Substitutions in a minibinder designed against 3-dehydroquinate dehydratase

Target, 3-dehydroquinate dehydratase from Chloroflexota: MMRVLLINGPNLNKLGTRKPEVYGTTTLEQVILKVRNHASARGATLVDFQSNHEGAIIDWLQEMAGGADGIVINPGGLAHYSVALRDALEDTNLPVVEIHISDPATREDFRHRFVTATAAAATVTGKGWRGYLEAVDRLAEIVERSRKQ

Starting minibinder: QTAEEEAEANEEWTRLIKLALKAAKAGDIPKMREYYNQAKEVDPESGQGGDESMTDEQLLAAANIRLKDPGYDRY

This is the structural model for those sequences.
């Protein structure tokens, strides 16, 4: 049974009400339930965490990684600058899929670089909340392939 | 589809999925399937759970996975 850590970074607790023209109207609660529904059909369990605090995310990763098979993370704005989070993800030795709801190429220049993506096996952008479902599928494929070898 | 229509569909889908999980916890497979089918009609793209091709045992196993996840009680 595959165990997935789902992490949502700063400001994602406001998903569904903040900048709906960019992020849509689906709330974080709704997204998590959709992802759990999707993951359960693949026989996967989901443990989720959201924080506006970089250190809390890192602490949670260190606590939870030993019991997990992979990570899906939307790091929010941390993606663009946090070497600390990037290193924490790498240190888990778990496959990571990074997801962003919006397409950063259509947004401010300072959003175009993803520091955290250098620790990820794949990055999904610009597909709204449905990108989380794709991220779970991508992660499952990576885990399944490693088991066949 | 407008943003308001999408929000309404997501809220209805969420309500129906929570009802399906409640039915699964009670062991009421016919009701669980009824709610999953209604949720798929509201938003067929909100994940693969409750697929018609799944056996009752597969649906219960999937629901039990969701019920045992630490975040489940929020729903």
């Amino acid at each position: 049974m595959m165990r997935v850590l789902l992490i949502n970074g700063p400001n994602l607790n406001k998903l569904g009400t903040r900048k709906p023209e960019v992020y849509g109207t689906t709330t974080l609660e709704q997204v998590i339930l959709k992802v759990r529904n999707h993951a359960s059909a693949r026989g996967a369990t989901l443990v989720d965490f959201q924080s506006n605090h970089e250190g809390a995310i890192i602490d949670w990763l260190q606590e939870m990684a030993g019991g997990a098979d992979g990570i899906v993370i939307n790091p929010g704005g941390l993606a663009h600058y946090s070497v600390a989070l990037r290193d924490a993800l790498e240190d888990t030795n778990l496959p990571v899929v990074e997801i962003h709801i919006s397409d950063p190429a259509t947004r401010e220049d300072f959003r175009h670089r993803f520091v955290t993506a250098t620790a990820a096996a794949a990055t999904v952008t610009g597909k709204g909340w449905r990108g989380y479902l794709e991220a779970v599928d991508r992660l499952a494929e990576i885990v399944e392939r490693s088991r066949k070898q | 589809q407008t943003a308001e229509e999408e929000a309404e569909a997501n809220e209805e889908w969420t309500r129906l999925i929570k009802l399906a999980l409640k039915a699964a916890k009670a062991g009421d497979i016919p009701k669980m399937r009824e709610y999953y089918n209604q949720a798929k009609e509201v938003d067929p793209e909100s994940g693969q759970g409750g697929d018609e091709s799944m056996t009752d045992e597969q649906l219960l196993a999937a629901a039990n996975i969701r019920l045992k996840d630490p975040g489940y009680d929020r729903y």

All structures and binding effects described here are computed predictions that remain to be confirmed by experiment.

1. T14F/S46G changed binder T14, which lay in helix 1 against target L33, and loop residue S46, which hydrogen-bonded to target K34 and, through its backbone, N37. The mutant scored below the reference (the best design so far, here the starting one) and had no reliable binding pose. Phenylalanine may have crowded L33, or glycine may have loosened the loop while giving up the serine hydroxyl.

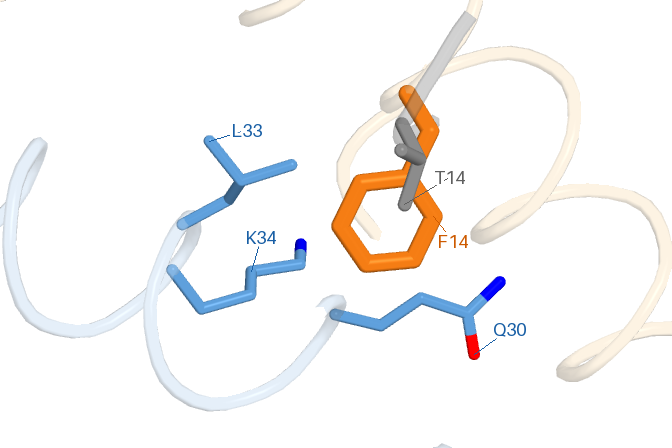
T14F near target Q30, L33 and K34, with the old side chain gray, the new one orange and target residues blue. Here and below, any dashes link polar atoms that lie close in one sampled model; the description keeps to bonds found in a majority of the models.

2. Y36L/R66Q/Y75V replaced Y36 in helix 2, which grazed target N37; R66 in helix 3, which packed against and hydrogen-bonded to N37; and the terminal Y75, which rested on target E29 and I32. The modelled interface deteriorated. The binder could not be placed with confidence, and although all three side chains had become smaller, the loss could not be traced to any one.

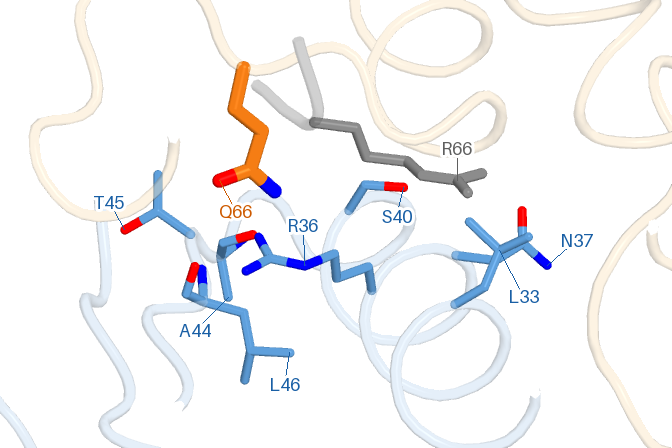
R66Q, overlaid on the reference pose, near target R36, N37 and S40.

3. T14V alone exchanged the hydroxyl of the threonine beside target L33 for a methyl group. This mutant was inferior by the score, and its pose was uncertain. Valine resembles threonine in size and would ordinarily suit a leucine neighbour, so the contacts offered no explanation.

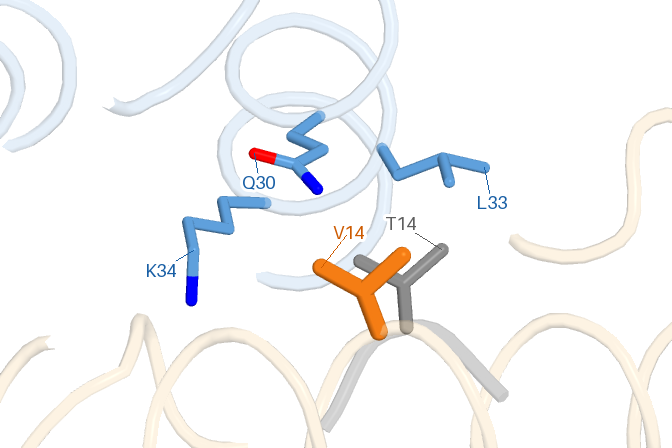
T14V beside target Q30, L33 and K34.

4. N10Y/G47Y/R66D altered N10, a helix 1 residue hydrogen-bonded to target T26 and K34; loop residue G47, at the fringe of target N37, H38 and L133; and R66, the partner of N37. The mutant scored below the reference. No dependable pose emerged, perhaps because the bulky tyrosines fitted poorly or because the hydrogen bonds of N10 and R66 were disrupted.

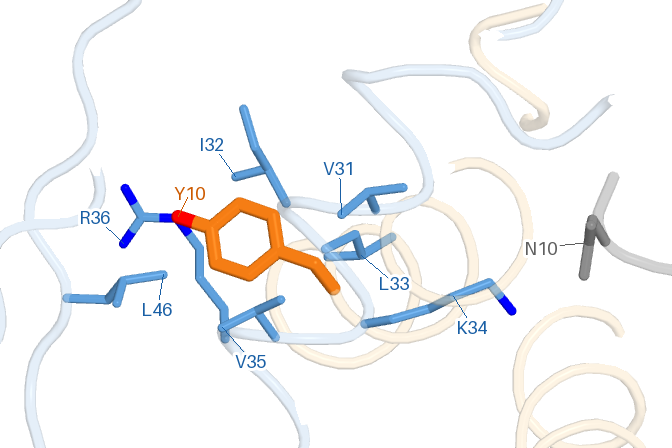
N10Y, overlaid on the reference pose, near target I32, L33 and K34.

5. In E6A/T14D/R66K, the original E6 lightly touched target T25, T26, W129 and R130, while T14 met L33 and R66 met N37. The modelled interface deteriorated, leaving the binder's position unresolved. Placing a charged aspartate against leucine was a plausible cost, though the other substitutions may have contributed.

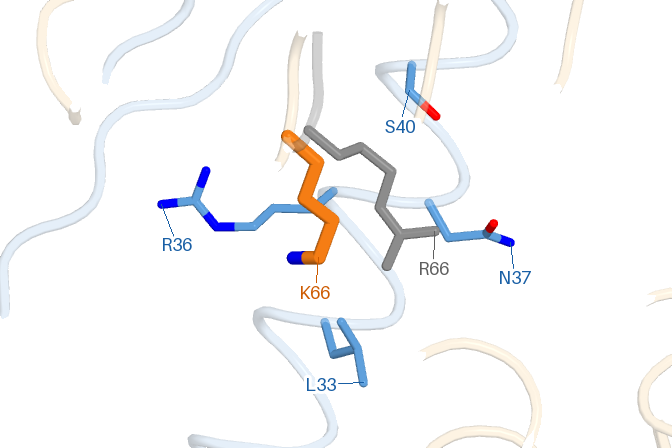
R66K, overlaid on the reference pose, near target L33, R36, N37 and S40.

6. W13V/R66D/D69H replaced the helix 1 tryptophan spanning target L33, K34 and N37, the arginine on N37, and the loop aspartate that formed a salt bridge with target R36. By the score, the mutant was inferior, and it lacked a trustworthy pose. Valine could hardly cover the same surface as an indole ring, and histidine lacks the negative charge that paired with R36; either might have mattered.

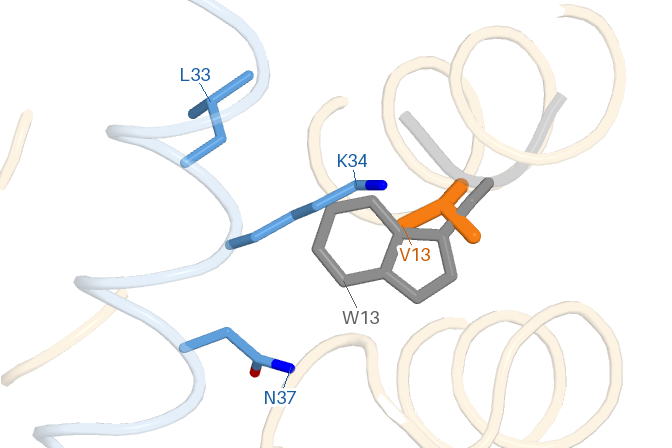
W13V beside target L33, K34 and N37.

7. G47N/I65Y/Y75R changed the peripheral G47 near target N37, the helix 3 residue I65 that lay against target M1, G43 and T45, and Y75 on target E29 and I32. The mutant scored about level with the reference, which was retained. Its pose was too uncertain to show whether the new side chains were tolerated or had offsetting effects.

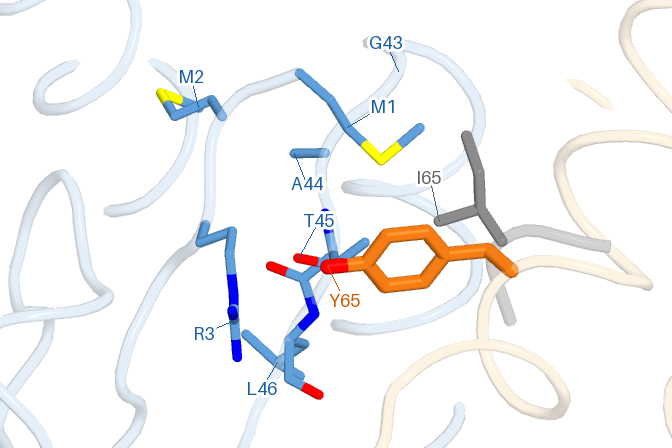
I65Y, overlaid on the reference pose, near target M1, G43 and T45.

8. G47I/R66E/Y75K again substituted G47 and R66, both near target N37, along with Y75 on target E29 and I32. The score was essentially unchanged, and the reference stayed. The binder shifted: I47 only brushed N37, neither E66 nor K75 kept a steady target contact, and binder S46 lost its backbone hydrogen bond to N37. That these losses cost so little suggested that the original contacts contributed modestly, or that the shift compensated for them.

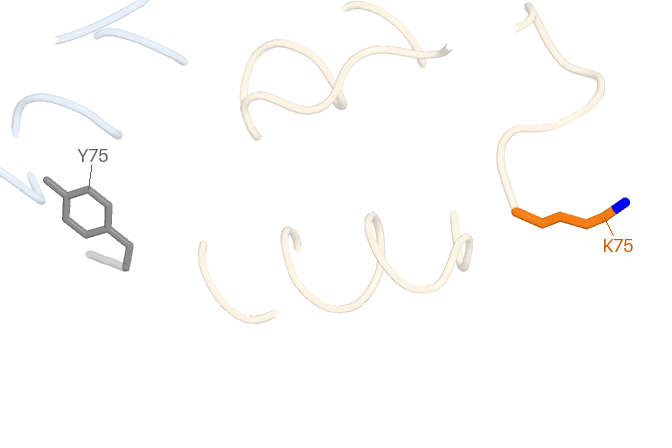
Y75K, with the reference binder overlaid on the mutant's pose and no target residue near enough to be drawn.

9. T14Q put a longer polar side chain in place of the threonine that packed against target L33. The modelled interface deteriorated, with no well-defined pose. A flexible amide may have been a poor match for leucine, although the similar result with valine suggested that this design was sensitive to changes at position 14 generally.

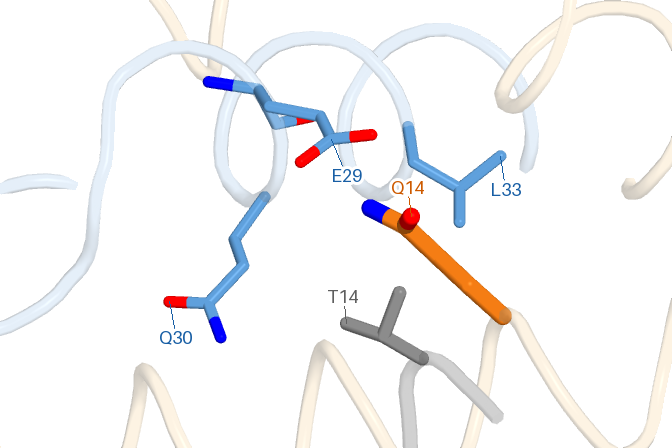
T14Q, overlaid on the reference pose, near target E29, Q30 and L33.

10. Q48A/I65M/D69H replaced loop residue Q48, which skimmed target N37, H38 and A41; I65, which contacted target M1, G43 and T45; and D69, the salt-bridge partner of target R36. The mutant scored below the reference and could not be positioned reliably. As in mutant 6, removing the charge opposite R36 was a possible cause, but D69H was not tested alone.

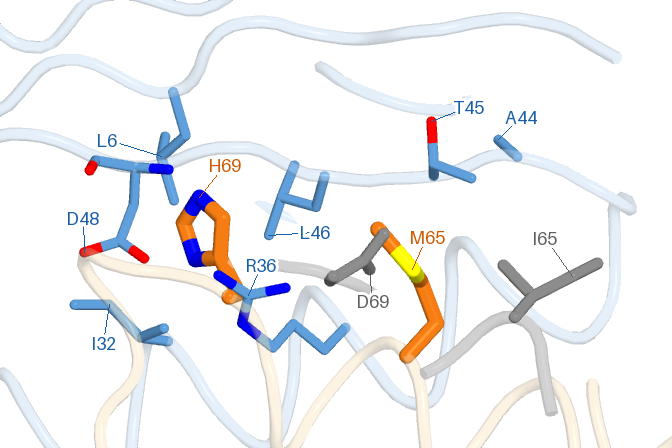
I65M and D69H, overlaid on the reference pose, near target R36, A44, T45 and D48.

11. D43P substituted the loop aspartate that formed a salt bridge with target K34. The result was inferior by the score, and the binding arrangement was uncertain. Proline both removed the complementary charge and restricted the backbone, so the penalty could have come from electrostatics or from loop shape.

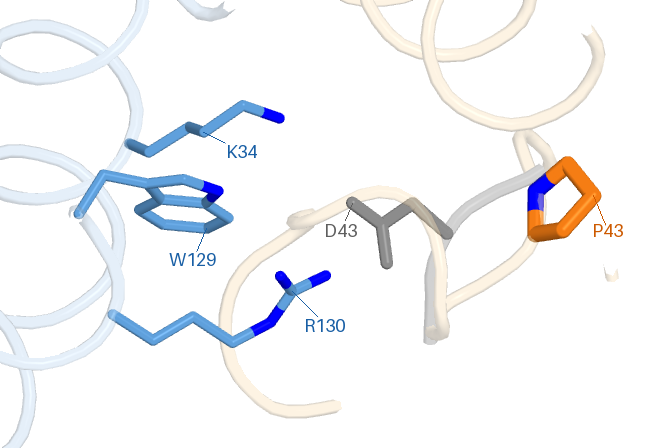
D43P near target K34, W129 and R130.

12. S46Q/P70I changed the serine that hydrogen-bonded to target K34 and N37 and a loop proline with no persistent target contact. The modelled interface deteriorated, and no convincing pose was found. Glutamine may have been too long for the serine's place beside K34, or the loss of proline may have loosened the C-terminal loop.

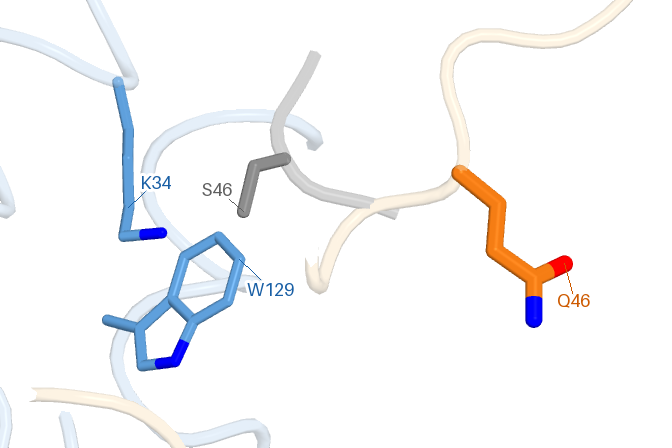
S46Q, overlaid on the reference pose, near target K34 and W129.

13. R66M replaced the helix 3 arginine that lay against target N37 and hydrogen-bonded to it. The mutant scored far above the reference and took its place. M66 packed against R36, N37 and S40 on the target helix. Elsewhere, binder E6 gained a hydrogen bond to target T25 and D43 a salt bridge with target R130, while S46 stopped packing against K34. Methionine probably suited the site because it is long and nonpolar and brings no positive charge near R36. Glutamine, lysine, aspartate and glutamate had brought no gain here, although each had come with other substitutions.

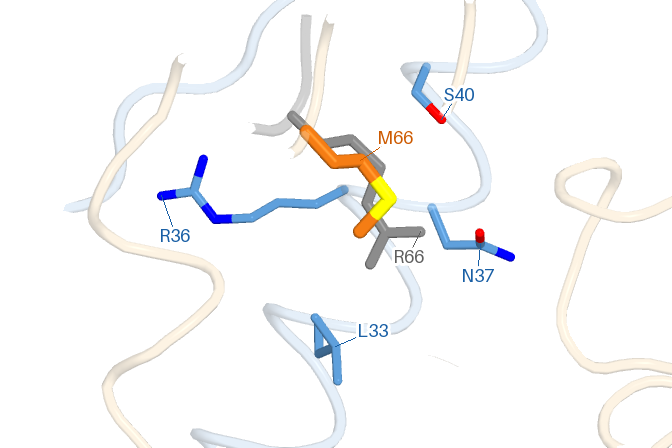
R66M beside target L33, R36, N37 and S40.

14. A3P/I17L/Q48S altered A3 and I17 in helix 1, which in the new reference only grazed target T25 and N37, respectively, and Q48, which now lay against target H38 and made a backbone hydrogen bond to it. The modelled interface improved, and all three substitutions were carried forward. L17 packed against target L33 and N37, P3 remained marginal to T25, and S48 kept the backbone bond without the packing. Leucine's different branching may have given better reach to the target helix, but its contribution was not isolated.

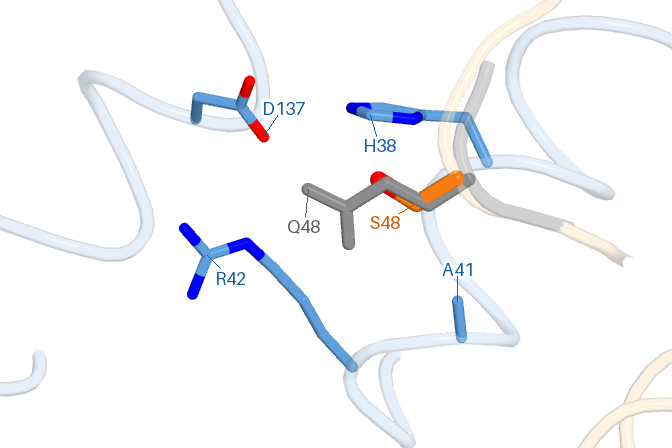
Q48S near target H38, A41, R42 and D137.

15. T14V/L21V changed the threonine on target L33 and a helix 1 leucine that had no steady contact with the target. Superior by the score, this mutant became the reference. V14 still packed against L33, V21 stayed out of contact, and binder Y72 now reached L33 too. T14V had been unfavorable in mutant 3, so its effect may have depended on the intervening substitutions, such as the nearby L17, or the gain may have come indirectly from L21V.

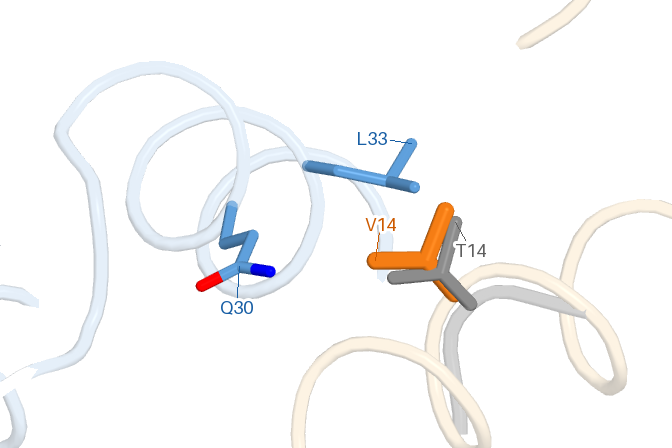
T14V beside target Q30 and L33.

16. P3K/A7P/I65P replaced P3 and A7, both of which lightly touched target T25, and I65, which packed against target G43 and T45. The mutant scored far below the reference and had no credible pose. Proline cannot donate a backbone hydrogen bond, so introducing it into helices 1 and 3 may have distorted the segments that presented most of the contacting side chains.

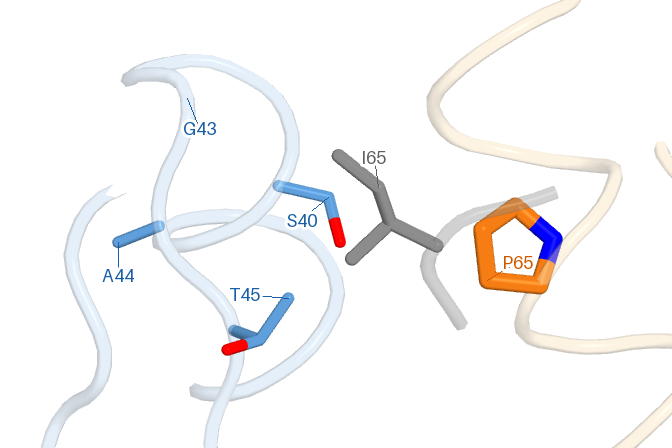
I65P near target S40, G43, A44 and T45.

17. Q1M/P3H/Y75L acted on both ends of the binder, where Q1 made no lasting contact, P3 brushed target T25, and Y75 by now scarcely reached target E29. The modelled interface improved, and the mutant was adopted as the reference. H3 packed against target P20 and T25 and formed a backbone hydrogen bond with T25. L75 settled on target E29, Q30 and L33, binder R74 gained a salt bridge with E29, and binder M1 remained clear of the target. Closer contact at both ends probably accounted for the gain, though the shares could not be separated.

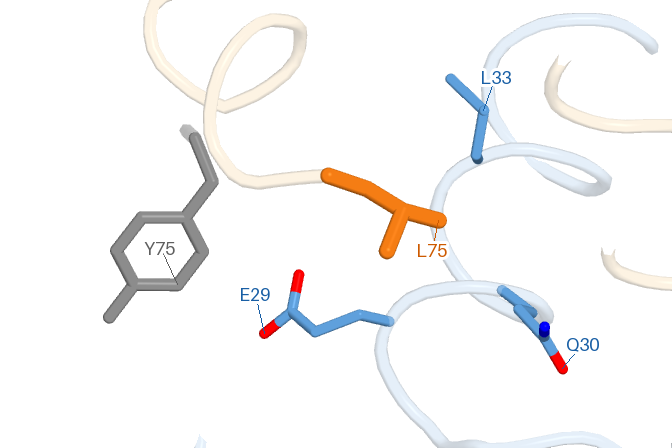
Y75L near target E29, Q30 and L33, with the reference binder overlaid on the mutant's pose.

18. E11M substituted a helix 1 glutamate that made only slight contact with target Q30. The mutant was inferior by the score and was not kept. M11 likewise just grazed Q30, and although binder S48 gained a hydrogen bond to target H38, both Y72 and L75 lost their packing against L33. The methionine thus added little contact of its own and may have disturbed the nonpolar cluster around that leucine.

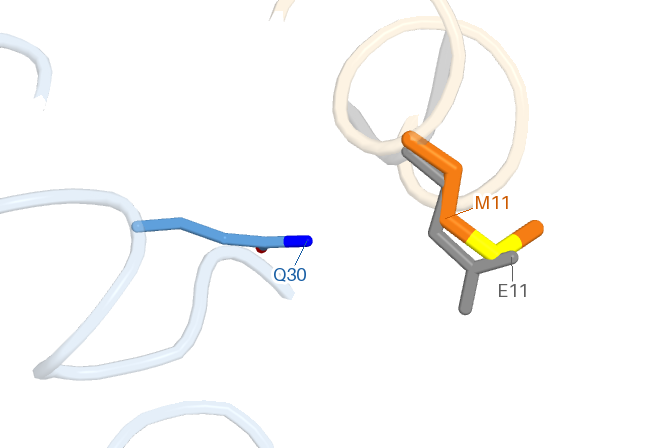
E11M beside target Q30.

Mutant 17 was the best design overall. It carried Q1M/A3H/T14V/I17L/L21V/Q48S/R66M/Y75L relative to the start, scored far above it, and had a confidently predicted interface.

Its sequence: MTHEEEAEANEEWVRLLKLAVKAAKAGDIPKMREYYNQAKEVDPESGSGGDESMTDEQLLAAANIMLKDPGYDRL

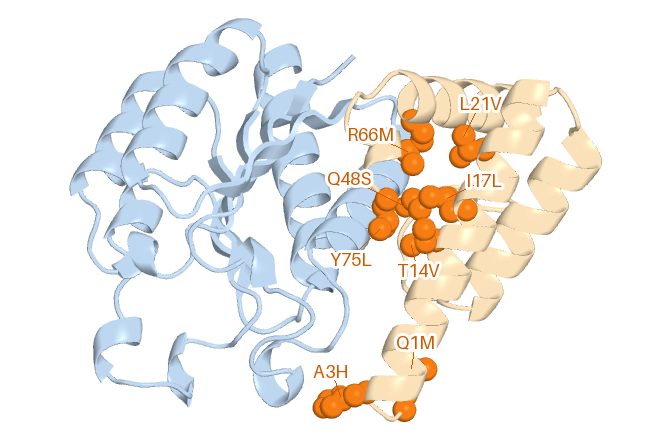
The whole final complex, with the target pale blue, the binder pale orange and side chains that differ from the start as orange spheres.

For this target, the predictions favored nonpolar coverage of the helix running through L33, R36, N37 and S40. Binder W13, V14, L17, Y72 and L75 surrounded L33, with W13 also covering K34 and N37. A long, uncharged, nonpolar side chain suited binder position 66, where methionine gave the only improvement attributable to a single substitution. Binder A62 and I65 extended the packing over target S40, G43 and T45, and M54 met target A41.

Around this core, the models favored complementary polar groups: acidic binder residues at 43, 45 and 69 facing target K34, R130 and R36, and an arginine at 74 facing target E29 and D48, despite its proximity to the like-charged R36. Binder H3, E6 and N10 supplied hydrogen bonds to the target's T25–T26 loop, and the S48 backbone bonded to target H38. The predictions argued against proline at 43 and against methionine at 11 that came at the expense of L33 packing. Less directly, they cautioned against prolines within the contacting helices, large or charged side chains at 14, and loss of W13 or D69.